Side-chain swaps in a minibinder against the AP complex sigma subunit

Target, the sigma subunit of a eukaryotic AP complex: MGIRFVLLVNKQGQTRLAQYYEHLSLDERRALEGEIVRKCLARTDQQCSFVEHRNYKVVYRRYASLFFLVGVDNDENELAILEFIHLLVETMDRHFGNVCELDIMFHLEKVHFMLEEMVMNGCIVETSKQNILAPIQLMEKTS

Starting binder, 70 residues: RIRRYFLEAMAAYRAWLEQGLPPDVRLEVSLDERGRRRGLFILSAEGTDDPDVRRRVAELQREIERRYDQ

The predicted pose of the binder on its target:
Amino acid sequence: MGIRFVLLVNKQGQTRLAQYYEHLSLDERRALEGEIVRKCLARTDQQCSFVEHRNYKVVYRRYASLFFLVGVDNDENELAILEFIHLLVETMDRHFGNVCELDIMFHLEKVHFMLEEMVMNGCIVETSKQNILAPIQLMEKTS
Amino acid sequence: RIRRYFLEAMAAYRAWLEQGLPPDVRLEVSLDERGRRRGLFILSAEGTDDPDVRRRVAELQREIERRYDQ
């Protein structure tokens, strides 16, 4: 049925943003992250951007110094998830102007808000950059 | 609830960075056993060896948790 989790990870393997769409205990989440981050960061600049792990798939992409890791059900379309990652990066780039790790670190809540607009209960529900950003831009105007 | 928590936590974090103290930050949303969303804001002083910075990071973490948990 879709996305189980989304992770944003730096080159050092430190997870900066984690969004889970299924229940996992704290110990399970930390173990999962260690295994997946290690596997994905050990791969070099490969064009094939997914890894099978246990009973699901992890689709990942690198943009600059950041890795976007998305855990999905085995029957999910990997290309759709790569497009989702691309959409998230483009949305961040539109908002920040030239997205880098520092922009994300300084504004993690904005990235979280973008994900909230894009994904509901593991399902991609919004694909318009304008619609994703509108609540965030409104929030910034009233601050 | 999570939205306000993350907004306030990140505002405090940004003020911290302006003082030149570079803690690592992590935002996490998880689900509990009943499917309820839970937000976690986590600071780490792993980016520095200065014990004063480590203590300040721990204090900031507790202050944010105290403020949000009310």

The site had two parts. The binder's first strand paired with a target strand, Leu27 and Val29 making backbone hydrogen bonds with target Arg16, Ala18 and Tyr20, close to the target's charged Arg29, Arg30 and Glu33. Alongside, the binder's first helix lay over a helical surface that included target Phe106, Leu108, Glu109, His112, Phe113 and Met139.

All structures and binding effects here were computed, and none was measured. Each candidate was made from, and compared with, the best design so far, which I call the parent.

R14T on the target: probable impairment. In the parent, Arg14 reached from the first helix to form a salt bridge with target Glu109 and a hydrogen bond to the backbone of Phe106, despite the like charge of target Lys110 nearby. With threonine the binder could not be placed reliably, presumably because so short a side chain reaches neither partner.

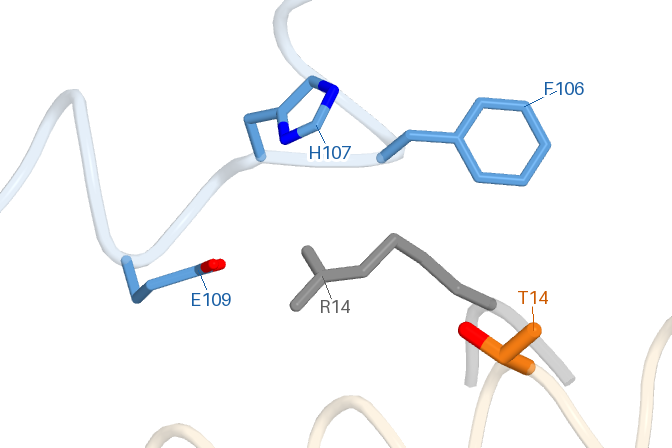
R14T beside target Phe106, His107 and Glu109, with the old side chain in gray, the new one in orange and target residues in blue. Each close-up shows one of several predicted models, with close polar atoms joined by dashes; some don't hold up in repeat predictions, and the text doesn't count them.

With L27V, predicted affinity for the target stayed put. Valine kept the strand's backbone bonds to target Arg16 and Ala18 and still rested against Leu108, losing only leucine's contact with Glu109. The pairing seemed to matter more than the extra reach, and the parent kept its leucine.

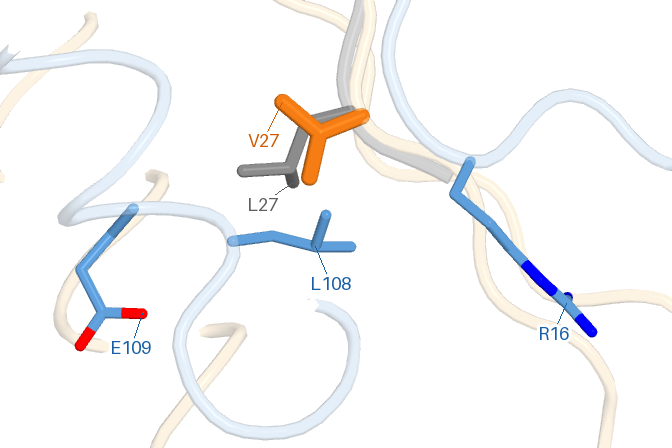
L27V with target Arg16, Leu108 and Glu109.

Binding-wise, the Y13H variant was predicted to be severely impaired. Tyr13, on the first helix, only grazed target Met105, yet the histidine candidate had no dependable binding mode. That contact hardly explains the loss, though the larger ring may have supported the binder's own fold.

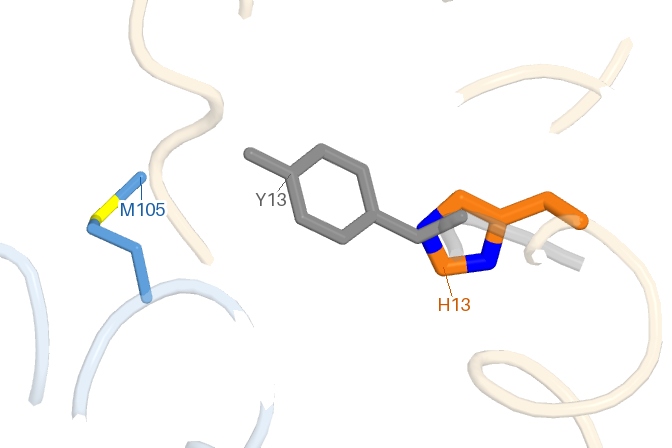
Y13H laid onto the parent's pose, near target Met105.

The complex with the binder bearing Y13F+L17I was likely looser than the parent's. On the first helix, Tyr13 lost its hydroxyl, and Leu17, which had leaned on target Phe106, became beta-branched. No trustworthy arrangement emerged, and this candidate alone could not tell me which swap was responsible.

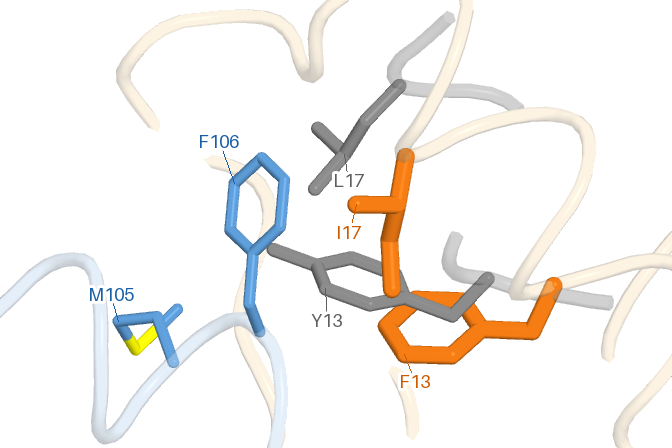
Y13F+L17I laid onto the parent's pose, with target Met105 and Phe106.

Scoring D32A suggested much poorer binding to the target. Asp32, at the end of the first strand, had a backbone hydrogen bond to target His23. Alanine could in principle make that bond too, yet the candidate found no settled position. I suspect a small polar side chain helped shape the turn that follows.

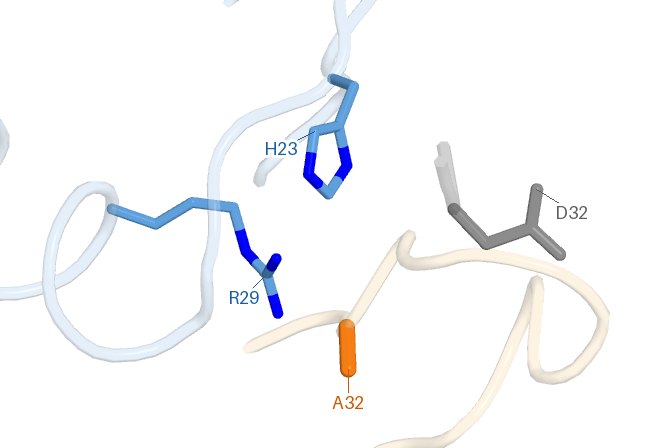
D32A superposed on the parent's pose, with target His23 and Arg29.

R14I on the target: probable impairment, and a large one. Isoleucine can offer neither arginine's charge to target Glu109 nor its hydrogen bond to the Phe106 backbone, and the docking became uncertain. Both uncharged, beta-branched replacements had now fared badly, which argued for a long, positive side chain here.

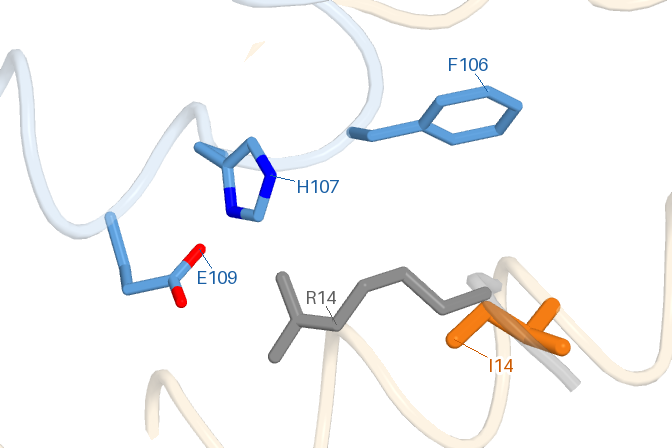
R14I with target Phe106, His107 and Glu109.

With E28Q, affinity was expected to drop sharply. Glu28, on the first strand, lay against target Ala18 and Tyr20 and formed salt bridges with Arg29 and Arg30. Glutamine has nearly the same shape without the charge, and it gave no convincing complex. Attraction to the arginines apparently outweighed any repulsion from nearby target Glu33.

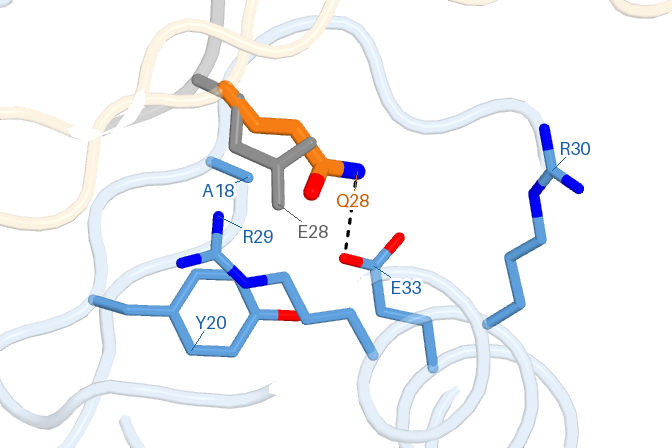
E28Q among target Ala18, Tyr20, Arg29, Arg30 and Glu33.

In modelled binding, the D24H+R37M variant was badly impaired. Asp24, on the first strand, had made a hydrogen bond to target Gln14 and a salt bridge with Arg16, while Arg37, on the second strand, had paired with target Glu116. The candidate could not be positioned with confidence. Losing those charges was a plausible cause, but I could not divide the cost between the swaps.

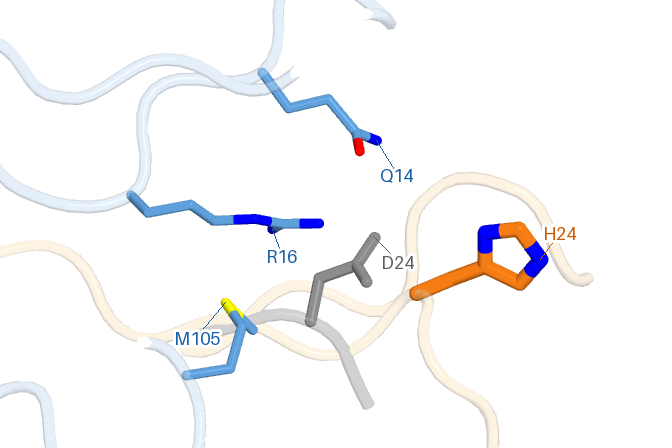
D24H laid onto the parent's pose, with target Gln14, Arg16 and Met105.

The binder bearing L17E+V29L likely formed a looser complex than the parent did. The first swap put a charge where leucine had met target Phe106. The second enlarged a paired strand residue that sat against target Gln19. Either could have disturbed the fit, and the model was too uncertain to show new contacts.

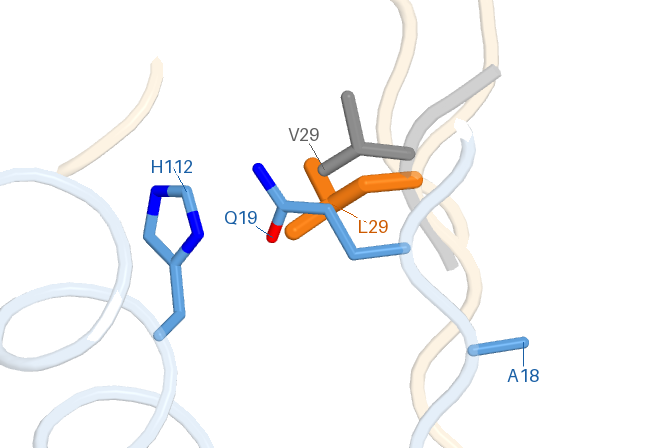
V29L with target Ala18, Gln19 and His112.

Scoring E33T pointed to far poorer binding. The binder's Glu33, in the loop after the first strand, had rested against target His23, and with threonine no clear placement was found. A beta-branched residue may suit that loop poorly, but the contact alone does not account for so large an effect. The starting design remained the parent.

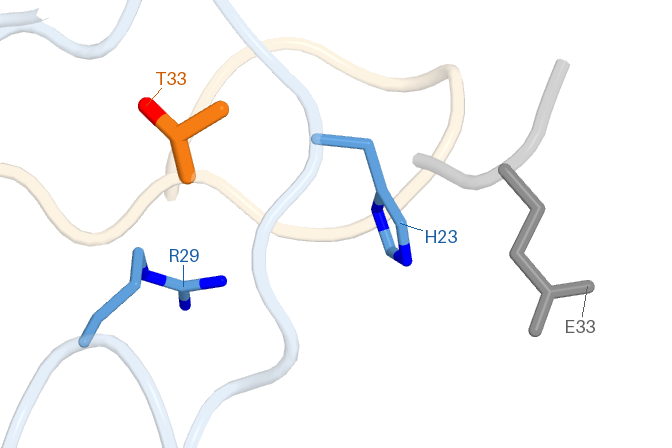
E33T superposed on the parent's pose, with target His23 and Arg29.

R4E on the target: probable improvement. Neither arginine nor glutamate at this first-helix position made lasting contact with the target, so the interface offered no explanation. The charge reversal may have eased repulsion in the binder's arginine-rich N-terminus, where an acidic residue also suits the helix dipole. This candidate became the parent.

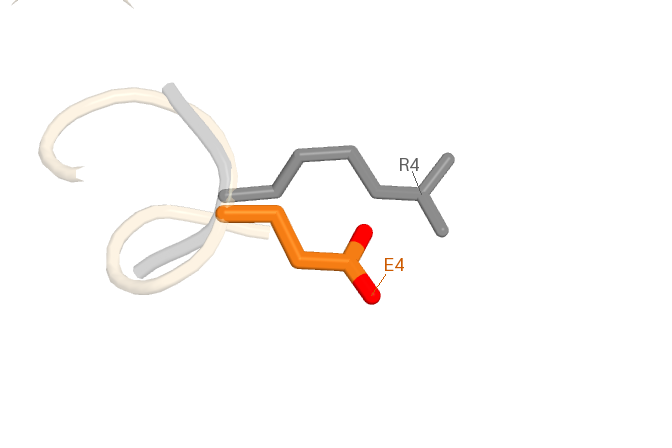
R4E, with no target residue close enough to be drawn.

With P23V added, predicted affinity increased. Position 23, in the loop leading into the first strand, had no persistent target contact before or after. Elsewhere, binder Glu46 gained a salt bridge with target Arg16, and binder Arg14 was no longer close to target Lys110. Releasing proline's backbone constraint may have let the binder seat itself a little differently. Val23 was carried forward with Glu4.

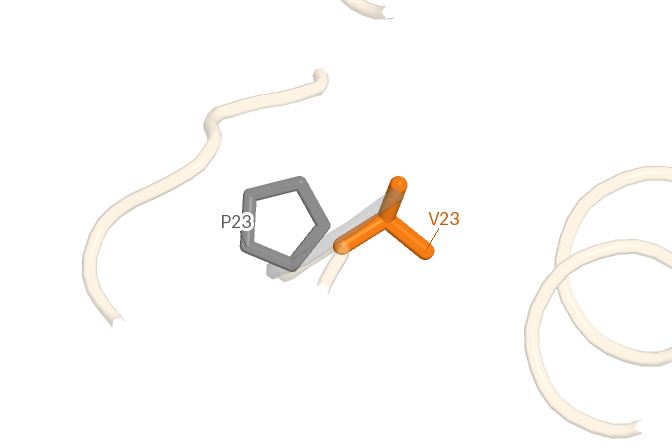
P23V, with no target residue near enough to show.

As for binding, the L17I variant was computed to be essentially unchanged. Isoleucine met target Phe106 as leucine had, and binder Glu18 picked up a contact with the same residue, to no evident benefit. The swap was not kept. Its neutrality cast suspicion on Y13F in the earlier pair, although the parent had changed since then.

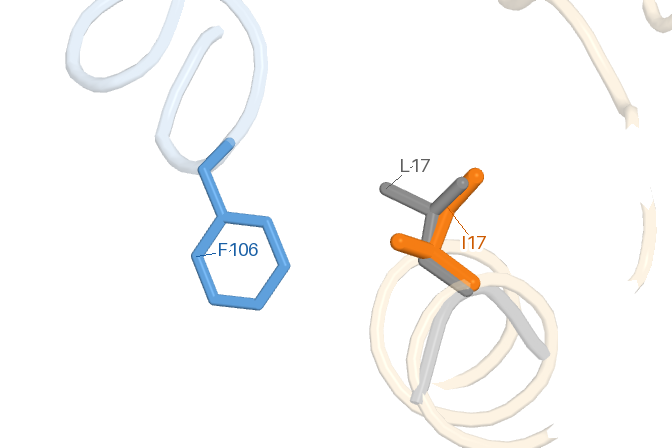
L17I beside target Phe106.

The complex with the binder bearing W16L+D32N was likely tighter than the parent's. Position 16, on the first helix, held no steady contact with the target as either residue. Asn32 only brushed target His23, as Asp32 did in this parent, and the bridge from binder Glu46 to target Arg16 was lost. These contacts do not explain the gain, and neither swap can take the credit alone. Asparagine, unlike alanine, may have preserved what aspartate did for the turn. Both swaps went into the new parent.

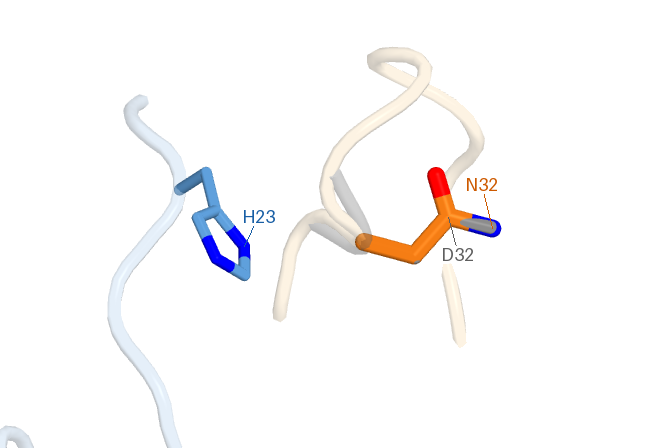
D32N beside target His23.

Scoring L17I on this new parent suggested unchanged binding. Once again isoleucine kept the contact with target Phe106 and binder Glu18 joined it. Either aliphatic shape seemed adequate against that ring, and Leu17 stayed.

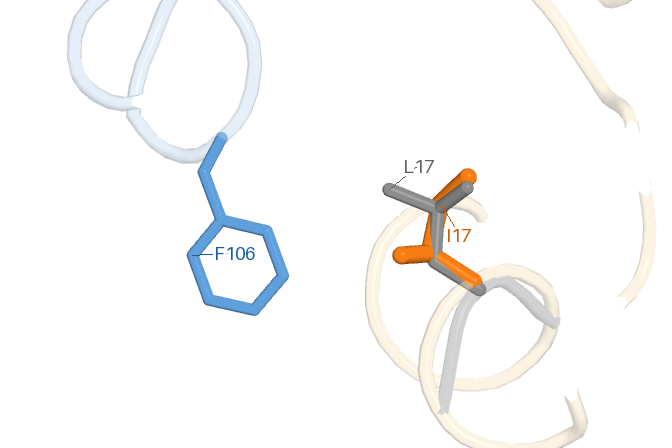
L17I with target Phe106.

V25Q on the target: probable wash. Val25, on the first strand, made only glancing contact with target Arg16, Met105 and Leu108 in this parent. Gln25 made a backbone hydrogen bond to Arg16, bonded to the backbone of Met105 and lay against Leu108, while binder Met10 gained contact with target His107. The cost of taking an amide out of water may have cancelled these additions, and the swap was not kept.

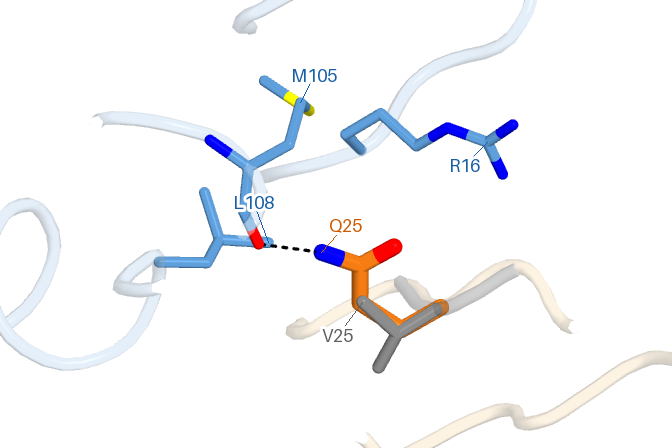
V25Q with target Arg16, Met105 and Leu108.

With E18A+R26H, affinity was expected to stay about where it was. Ala18, on the first helix, gave up a faint contact with target Phe106. On the strand, Arg26 had lain along target Thr15 and Arg16 and formed a salt bridge with target Glu33, while sitting near the like charge of Arg30. His26 kept only the contact with Thr15 and added a hydrogen bond to its backbone. Gains and losses may have balanced, and the parent stood.

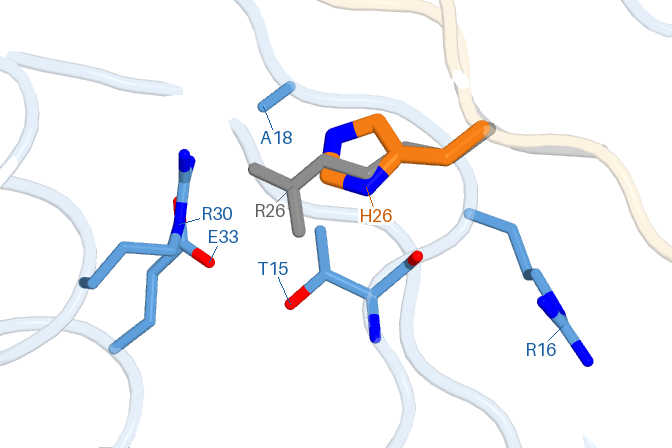
R26H with target Thr15, Arg16, Ala18, Arg30 and Glu33.

The best design overall carried R4E+W16L+P23V+D32N. It was predicted to bind far better than the start, with a confidently modelled interface.

Its sequence: RIREYFLEAMAAYRALLEQGLPVDVRLEVSLNERGRRRGLFILSAEGTDDPDVRRRVAELQREIERRYDQ

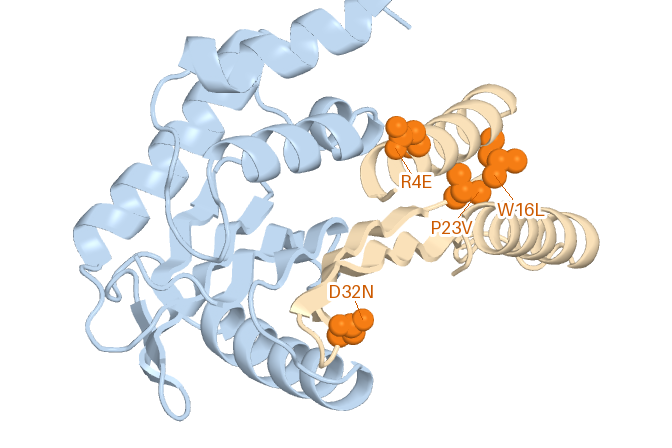
The whole final complex, with the target in pale blue, the binder in pale orange and the side chains that differ from the start as orange spheres.

For this target, the predictions favored a binder that pairs a strand with the target's Arg16 to Tyr20 segment through positions 27 and 29, with leucine or valine serving at 27. They favored matched charges around that pairing, most clearly binder Glu28 facing target Arg29 and Arg30, and binder Arg14 reaching target Glu109 and the Phe106 backbone. Binder Asp24 and Arg37, opposite target Arg16 and Glu116, looked worth keeping too, though they were tested only together. On the helix, leucine or isoleucine at 17 suited target Phe106. Binder Arg3, Phe6, Leu7 and Met10 covered the rest of the helical surface, and binder Leu31 lay along the target loop at His23, but none of these was varied.

The predictions argued against removing the charges at binder positions 14 and 28, and against histidine at 13, alanine at 32 or threonine at 33, modest as the contacts at those last positions looked. Extra contacts at 18 or 25 brought no predicted gain. The favored swaps, Glu4, Val23 and Leu16 together with Asn32, all lay where the binder touched the target lightly or not at all, which suggests preserving the strand pairing and key charges while tuning the scaffold that presents them.